Student: What is the target, and where does the binder sit on it?

Tutor: It is anaerobic nitrite reductase HB2, a hemoglobin of flowering plants. The site is mostly helical, with some loops, and mixes hydrophobic and charged side chains.

Student: Here is the target sequence: MGFTDKQEALVRDSWEFMKQDIPQLSLRFFSLILEIAPVAKNMFSFLKDSDELPENNPKLRAHAVKVFKMTCESAIQLREKGEVVVGETTLKYLGSIHLQKRVADPHFEVVKEALLRTVKEATGNKWKDEMKEAWSEAYDQLASAIKAEMHAEAAA

And the starting minibinder, 89 residues long: SNEEFEKLSLETQKAILSMIFYFLLGVLSGEISPEDVRRIDRAFIKLLDSDNIDAMKELILLQIKVVFAKDPEELKRREREMIEFVDRQ

Backbone model:
């Protein structure tokens, strides 16, 4: 399923709006992944005996920003170049190619759900079926491109 | 104590732990040598291939301890613990 001009505008315009609050949206995206995958909450709750909450750790916050930005920007850029463009610092997360080959479908489903919920919360009453479909298609094309790259690299 | 996780299929459990592991490995890649990053990565793949869920969880907890180290001495100690665990796998 391809992008219409309207879908492309919806994704681009909502992303420009969301850029105003990247640190908060990135942490929300990470938190939503943890809600969908509740074991992660339990692992971080182990840290209640420490002085620091996960959301306040500067290293985690910085990495969450990189991952969220890379996910959104890669989905948008795919339309312009016909290829996935990823930064070196986030390649290890999204392009952990040999791992994604083993667990790809559940991984992409969790990330997609977290992304859509993040955009829904960020856009409020602008969140309609057309915007949901636009972001869903953008992410699906990104996921397909990553999976295709995984297959190309599997050739020994 | 994480009953919801244990209800999930093995495939889903592995996907979730992999997401957490690789997110934390990305955080650590700015703190530890590239050689150690590759060593840790290789060990996790071995655990994943053998369905060793408990060991995957232990490695993730060791990653968390390194990320939350408060000073250079604690960081080195926790890194050593993590690498020793990795070497036993």
């Amino acid at each position: 399923m391809g992008f219409t001009d309207k879908q492309e505008a919806l994704v681009r315009d909502s992303w420009e709006f969301m850029k105003q609050d990247i640190p908060q949206l990135s942490l929300r995206f990470f938190s939503l992944i943890l809600e969908i995958a509740p074991v992660a909450k339990n692992m971080f709750s182990f840290l209640k005996d420490s002085d620091e909450l996960p959301e306040n750790n500067p290293k985690l916050r910085a990495h969450a920003v990189k991952v969220f930005k890379m996910t959104c920007e890669s989905a948008i850029q795919l339309r312009e170049k016909g290829e996935v463009v990823v930064g070196e610092t986030t390649l290890k997360y999204l392009g952990s190619i040999h791992l994604q080959k083993r667990v790809a479908d559940p991984h992409f489903e969790v990330v997609k759900e977290a992304l859509l919920r993040t955009v829904k919360e960020a856009t409020g009453n602008k969140w309609k079926d057309e915007m949901k479909e636009a972001w869903s298609e953008a992410y699906d094309q990104l996921a397909s491109a990553i999976k295709a790259e995984m297959h190309a690299e599997a050739a020994a | 104590s994480n009953e919801e996780f244990e209800k999930l299929s093995l495939e889903t459990q592995k996907a979730i732990l992999s997401m957490i592991f690789y997110f934390l490995l990305g955080v650590l890649s700015g703190e530890i040598s590239p050689e150690d990053v590759r060593r840790i990565d290789r060990a996790f793949i071995k655990l994943l291939d053998s369905d060793n869920i408990d060991a995957m969880k232990e490695l993730i907890l060791l990653q968390i301890k390194v990320v939350f180290a408060k000073d250079p001495e604690e960081l080195k100690r926790r890194e050593r613990e993590m690498i020793e665990f990795v070497d036993r796998q």

Tutor: Every structure and binding outcome we discuss comes from computation rather than experiment.

Student: Does M19I push the binder's predicted affinity up or down?

Tutor: Up, so this mutant becomes the working design. On the binder's second helix, Met19 touches the target's His107 and Val110. Isoleucine keeps both and adds Ile33, perhaps because its branched shape fits this largely hydrophobic patch better.

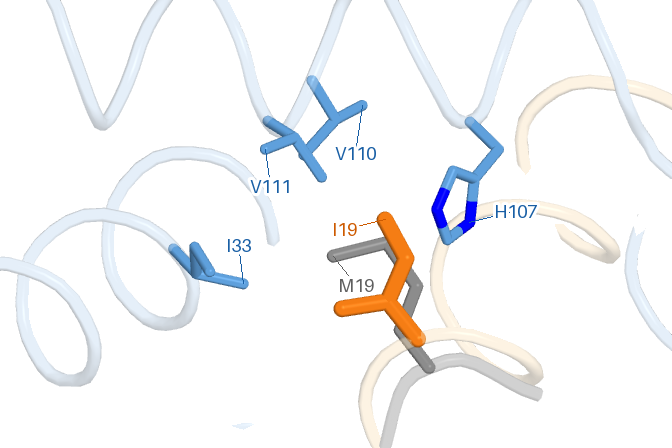
M19I near target Ile33, His107, Val110 and Val111, with the old side chain gray, the new one orange and target residues blue. Each close-up shows one of several predicted models, with close polar atoms joined by dashes; some don't hold up in repeat predictions, and the text doesn't count them.

Student: Does the V27K mutant hold the target more tightly?

Tutor: Seemingly not; its predicted grip loosens greatly, so valine stays. Val27, on the same helix, rests against the target's Lys59 and His63. With lysine there is no reliable pose, possibly because a long, positive side chain is unwelcome beside Lys59.

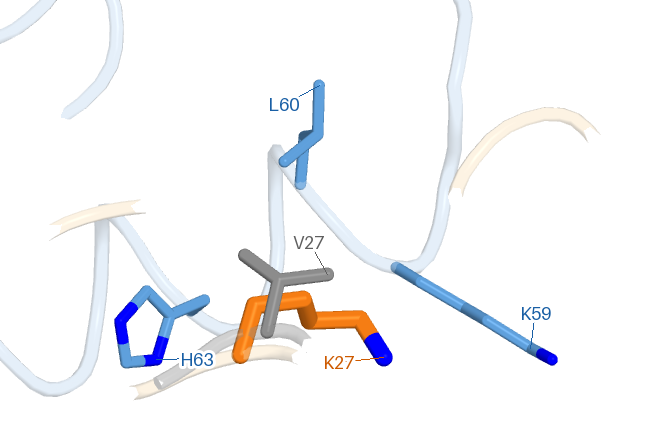
V27K with target Lys59, Leu60 and His63.

Student: Is E4D likely to make the binder stickier?

Tutor: No, binding is predicted to be unchanged, and we keep Glu4. This first-helix residue only grazes the target's Pro38, and the shorter aspartate makes no lasting contact. Binder Asn2 gains a hydrogen bond to target Asn42, without evident benefit.

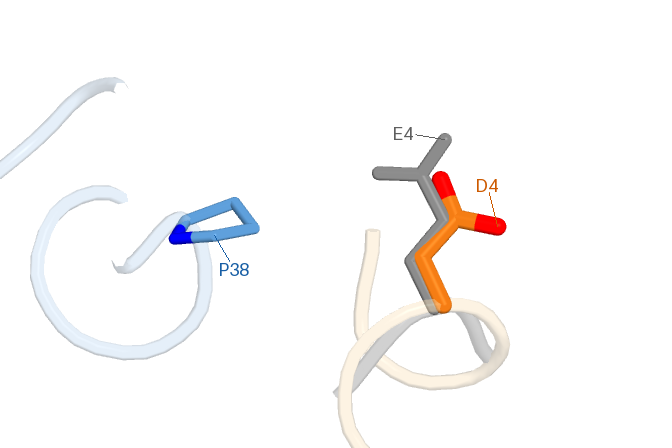
E4D with target Pro38.

Student: Will the target be bound less tightly after E4S?

Tutor: No, about equally tightly in the prediction, so Glu4 stays again. Serine also just brushes target Pro38, suggesting that neither length nor charge matters much here.

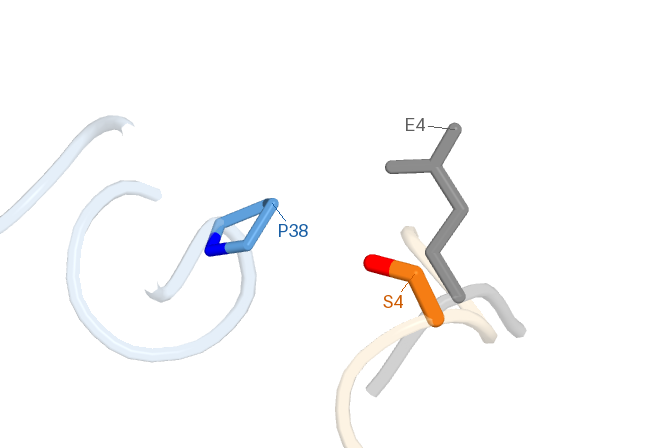
E4S with target Pro38.

Student: What would you anticipate from G26Y?

Tutor: A steep predicted decline, so it is dropped. Gly26, in the second helix, lightly touches the target's His63. The tyrosine mutant has no dependable placement; there may be too little room for a ring.

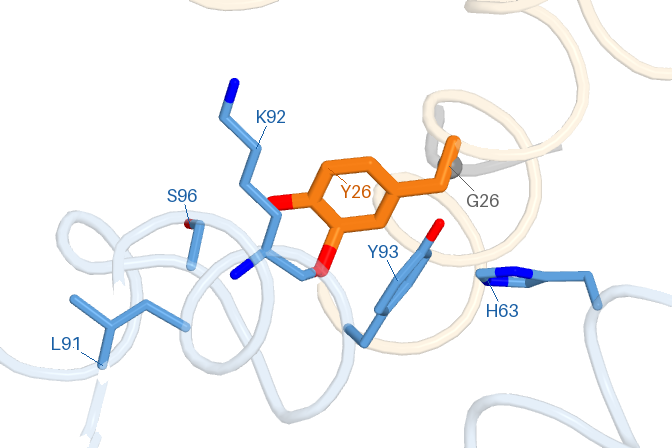
G26Y with target His63, Tyr93 and Ser96.

Student: Should the L17Y mutant bind worse than the working design?

Tutor: No, it is expected to bind about the same, and leucine remains. From the second helix, Leu17 skims the target's Val39 and Met43. Tyrosine settles against Met43, but that firmer contact brings no apparent gain.

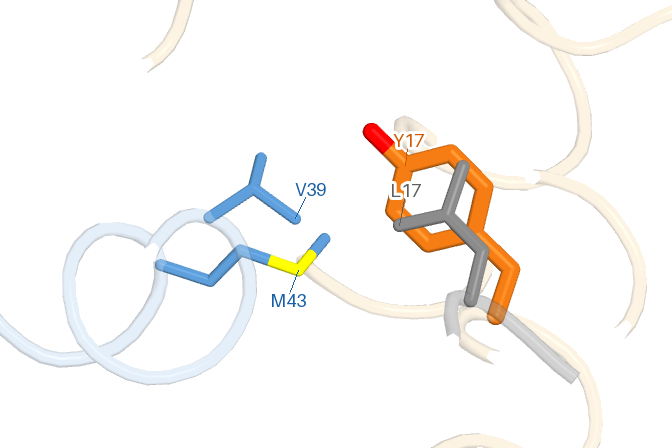
L17Y with target Val39 and Met43.

Student: Do D41E and F68L together move affinity up or down?

Tutor: Neither direction, the prediction suggests, and neither is kept. On the third helix, Asp41 hydrogen-bonds to the target's His98, which glutamate only grazes. On the fourth, leucine retains Phe68's contacts with target Glu52, Pro54 and Asn57 but loses Phe44, Leu47 and Leu60. The contacts don't explain why these losses cost so little.

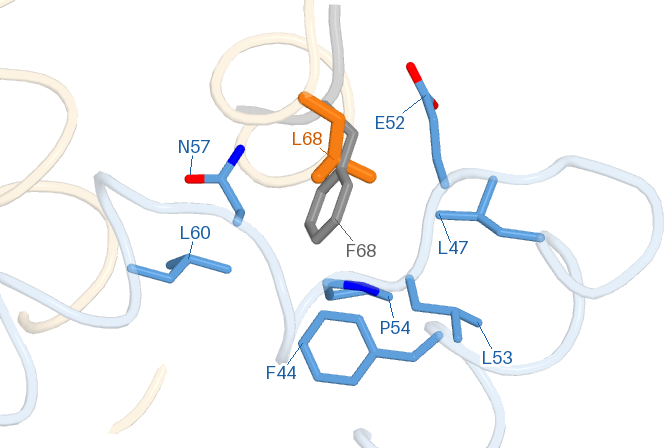
F68L with target Phe44, Leu47, Glu52, Pro54, Asn57 and Leu60.

Student: Does the Y22N mutant grip the target more tightly?

Tutor: Yes, far more tightly in the model, making it the working design. Tyr22, on the second helix, lies against the target's His98. Asparagine instead hydrogen-bonds to target Lys101, and binder Asp41 gains a salt bridge to that lysine. The small amide probably lets both partners reach the charged tip.

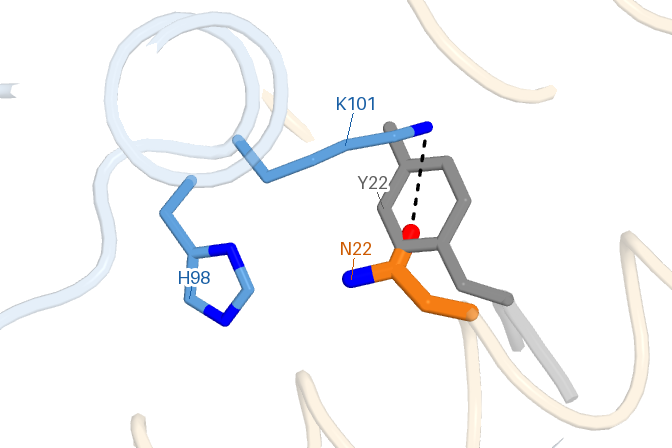
Y22N with target His98 and Lys101.

Student: Is L17K likely to make it stickier?

Tutor: No, predicted binding holds level, so Leu17 stays. Leucine now brushes the target's Ala37 and Val39, and lysine only Val39. Tolerance of both a ring and a charge suggests a peripheral position.

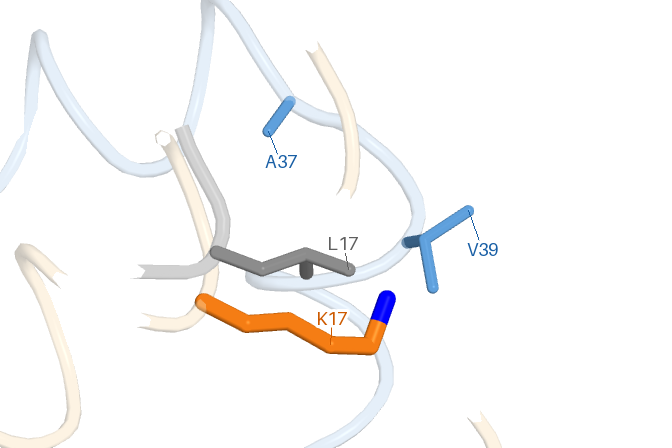
L17K with target Ala37 and Val39.

Student: Will the target be held less tightly after F23W?

Tutor: Yes, less tightly by prediction, so we keep phenylalanine. From the second helix, Phe23 nestles among the target's Phe30, Leu60, His63, Ala64 and Val67. Tryptophan adds Phe29 and Ile33 but loses Leu60 and a backbone hydrogen bond to His63. The larger ring probably sits less comfortably in this pocket.

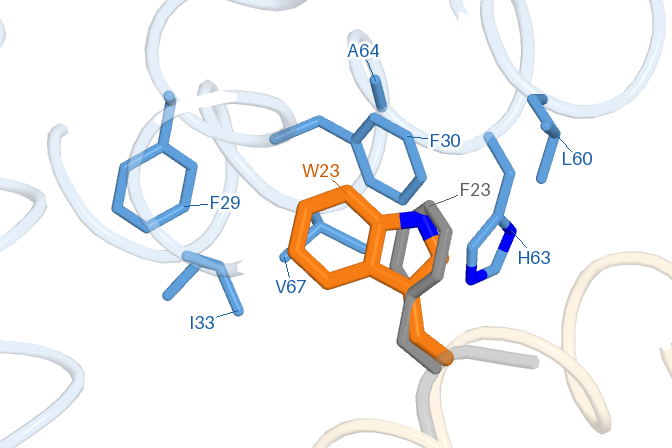
F23W with target Phe29, Phe30, Ile33, Leu60, His63, Ala64 and Val67.

Student: What would you expect from S18L with N22F?

Tutor: A large predicted decline, and both are discarded. Ser18, also on the second helix, grazes the target's Lys101, whereas leucine meets Val103. Phe22 leans on target Leu99, giving up the hydrogen bond to Lys101. That loss is a plausible cause, though the pair cannot separate the two mutations.

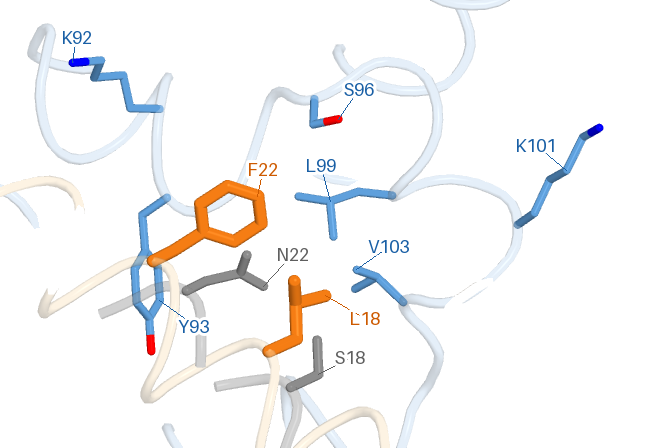
N22F and S18L with target Leu99, Lys101 and Val103.

Student: Should the N22R mutant bind worse than the working design?

Tutor: Yes, it is predicted to bind far worse, so Asn22 stays. Arginine also trades the target's Lys101 for Leu99, and binder Asp41 loses its salt bridge. Tyrosine, phenylalanine and arginine are all bulky and all miss Lys101, which suggests this position needs something small and polar.

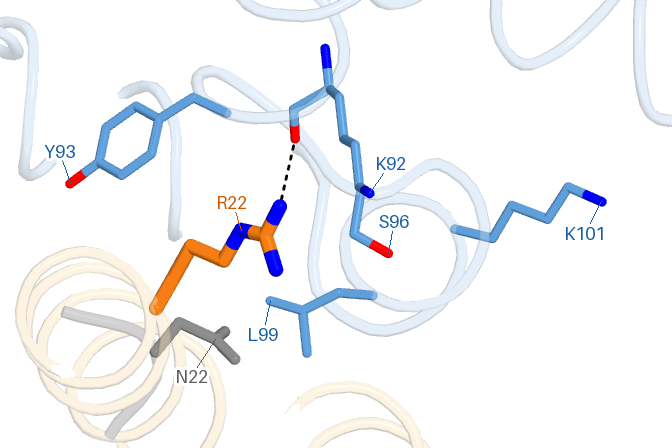
N22R with target Leu99 and Lys101.

Student: Does pairing I45L with K57M send affinity up or down?

Tutor: Up, as computed, and both join the working design. On the third helix, Ile45 touches the target's Arg102, while leucine reaches Lys101 too, perhaps lying along their hydrocarbon stems. On the fourth, Lys57 contacts target Val39, and uncharged methionine shifts to Pro38. Either mutation, or both, could be responsible.

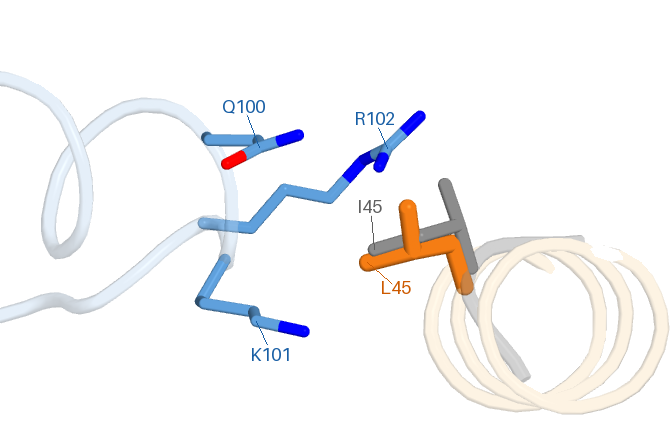
I45L with target Gln100, Lys101 and Arg102.

Student: Does a mutant with F23I and M57R hold on more tightly?

Tutor: No, its modelled grip is much looser, so neither is kept. Of Phe23's partners in the target pocket, isoleucine retains only Phe30. Arg57 moves from target Pro38 to Val39 and Met43. An underfilled pocket seems a likely cause, but the arginine may contribute.

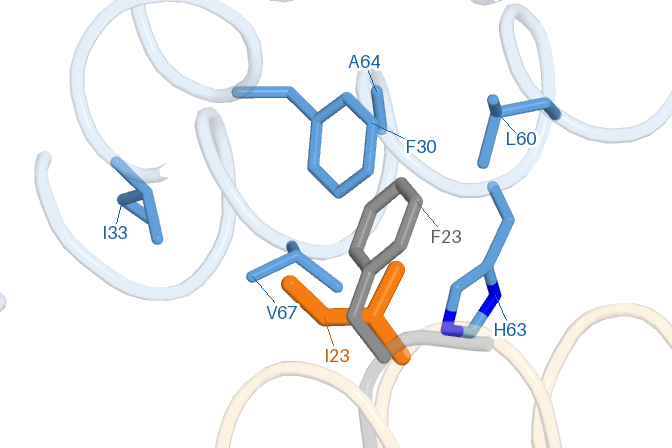
F23I with target Phe30, Leu60, His63, Ala64 and Val67.

Student: Are D41T and F68Y together likely to make the binder stickier?

Tutor: No, it is predicted to be far less sticky, and both are dropped. Thr41 cannot form the salt bridge to the target's Lys101, and binder Asn22 loses its hydrogen bond there too. Tyr68 gains a hydrogen bond to the backbone of target Glu52 but leaves Pro54. Disruption around Lys101 would fit the N22R result, though neither mutation is isolated.

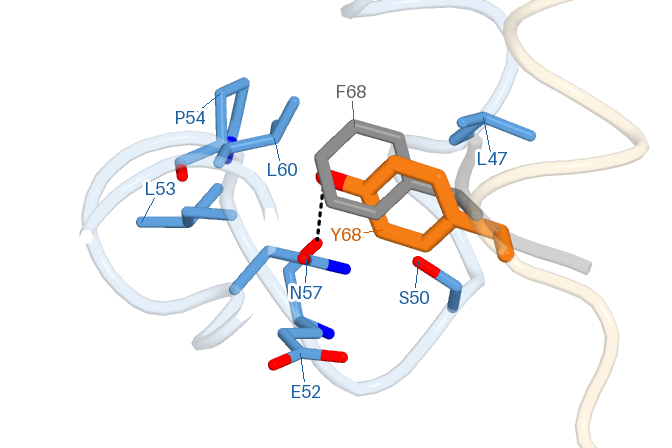
F68Y with target Leu47, Glu52, Pro54, Asn57 and Leu60.

Student: Will the target be bound less tightly after S1G?

Tutor: Yes, the prediction is weaker binding, so serine stays. At the binder's N-terminus, Ser1 skims the target's Glu35 and Ile36, while glycine drifts toward Pro38, Val39 and Asn42. Binder Asn2 and Phe5 slip from target Pro38 to Val39. Added flexibility may unsettle the first helix, but such light contacts explain little.

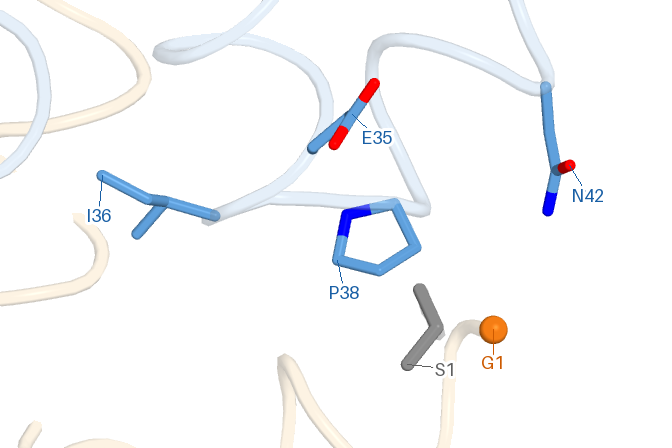
S1G with target Glu35, Ile36, Pro38 and Asn42.

Student: Which design comes out best overall?

Tutor: The one carrying M19I, Y22N, I45L and K57M, predicted to bind far better than the start, with a confidently modelled interface: SNEEFEKLSLETQKAILSIIFNFLLGVLSGEISPEDVRRIDRAFLKLLDSDNIDAMMELILLQIKVVFAKDPEELKRREREMIEFVDRQ

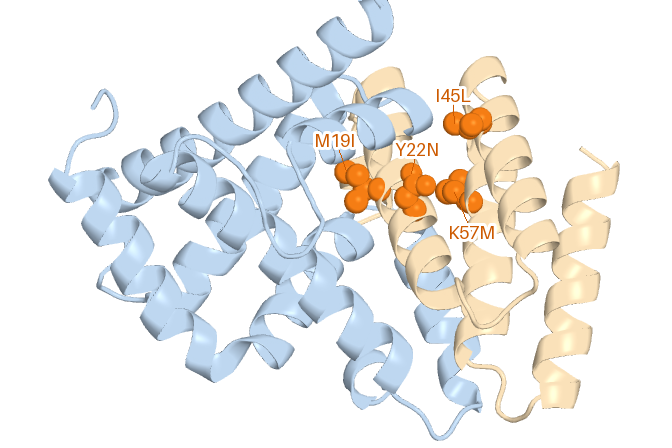
The final complex, with the target pale blue, the binder pale orange and side chains that differ from the start as orange spheres.

Student: So what does this target want from a binder?

Tutor: The predictions favor a closely fitted hydrophobic face on the second helix: Ile19 against the target's Ile33, His107 and Val110, and Phe23 in the pocket around Phe30, Leu60 and Val67. They also favor surrounding target Lys101 with a small hydrogen-bonding residue, Asn22, and an acid, Asp41. Nonpolar Leu45 and Met57 are favored as a pair. Binder Phe68 covers the target's Leu47, Pro54 and Leu60, though leucine passes there alongside D41E, and binder positions 4 and 17 look forgiving.

In the binder, the predictions argue against bulk at 22 or 26, lysine at 27, tryptophan at 23 and glycine at 1. Isoleucine at 23 and threonine at 41 are suspect too, though each appears only with a second mutation.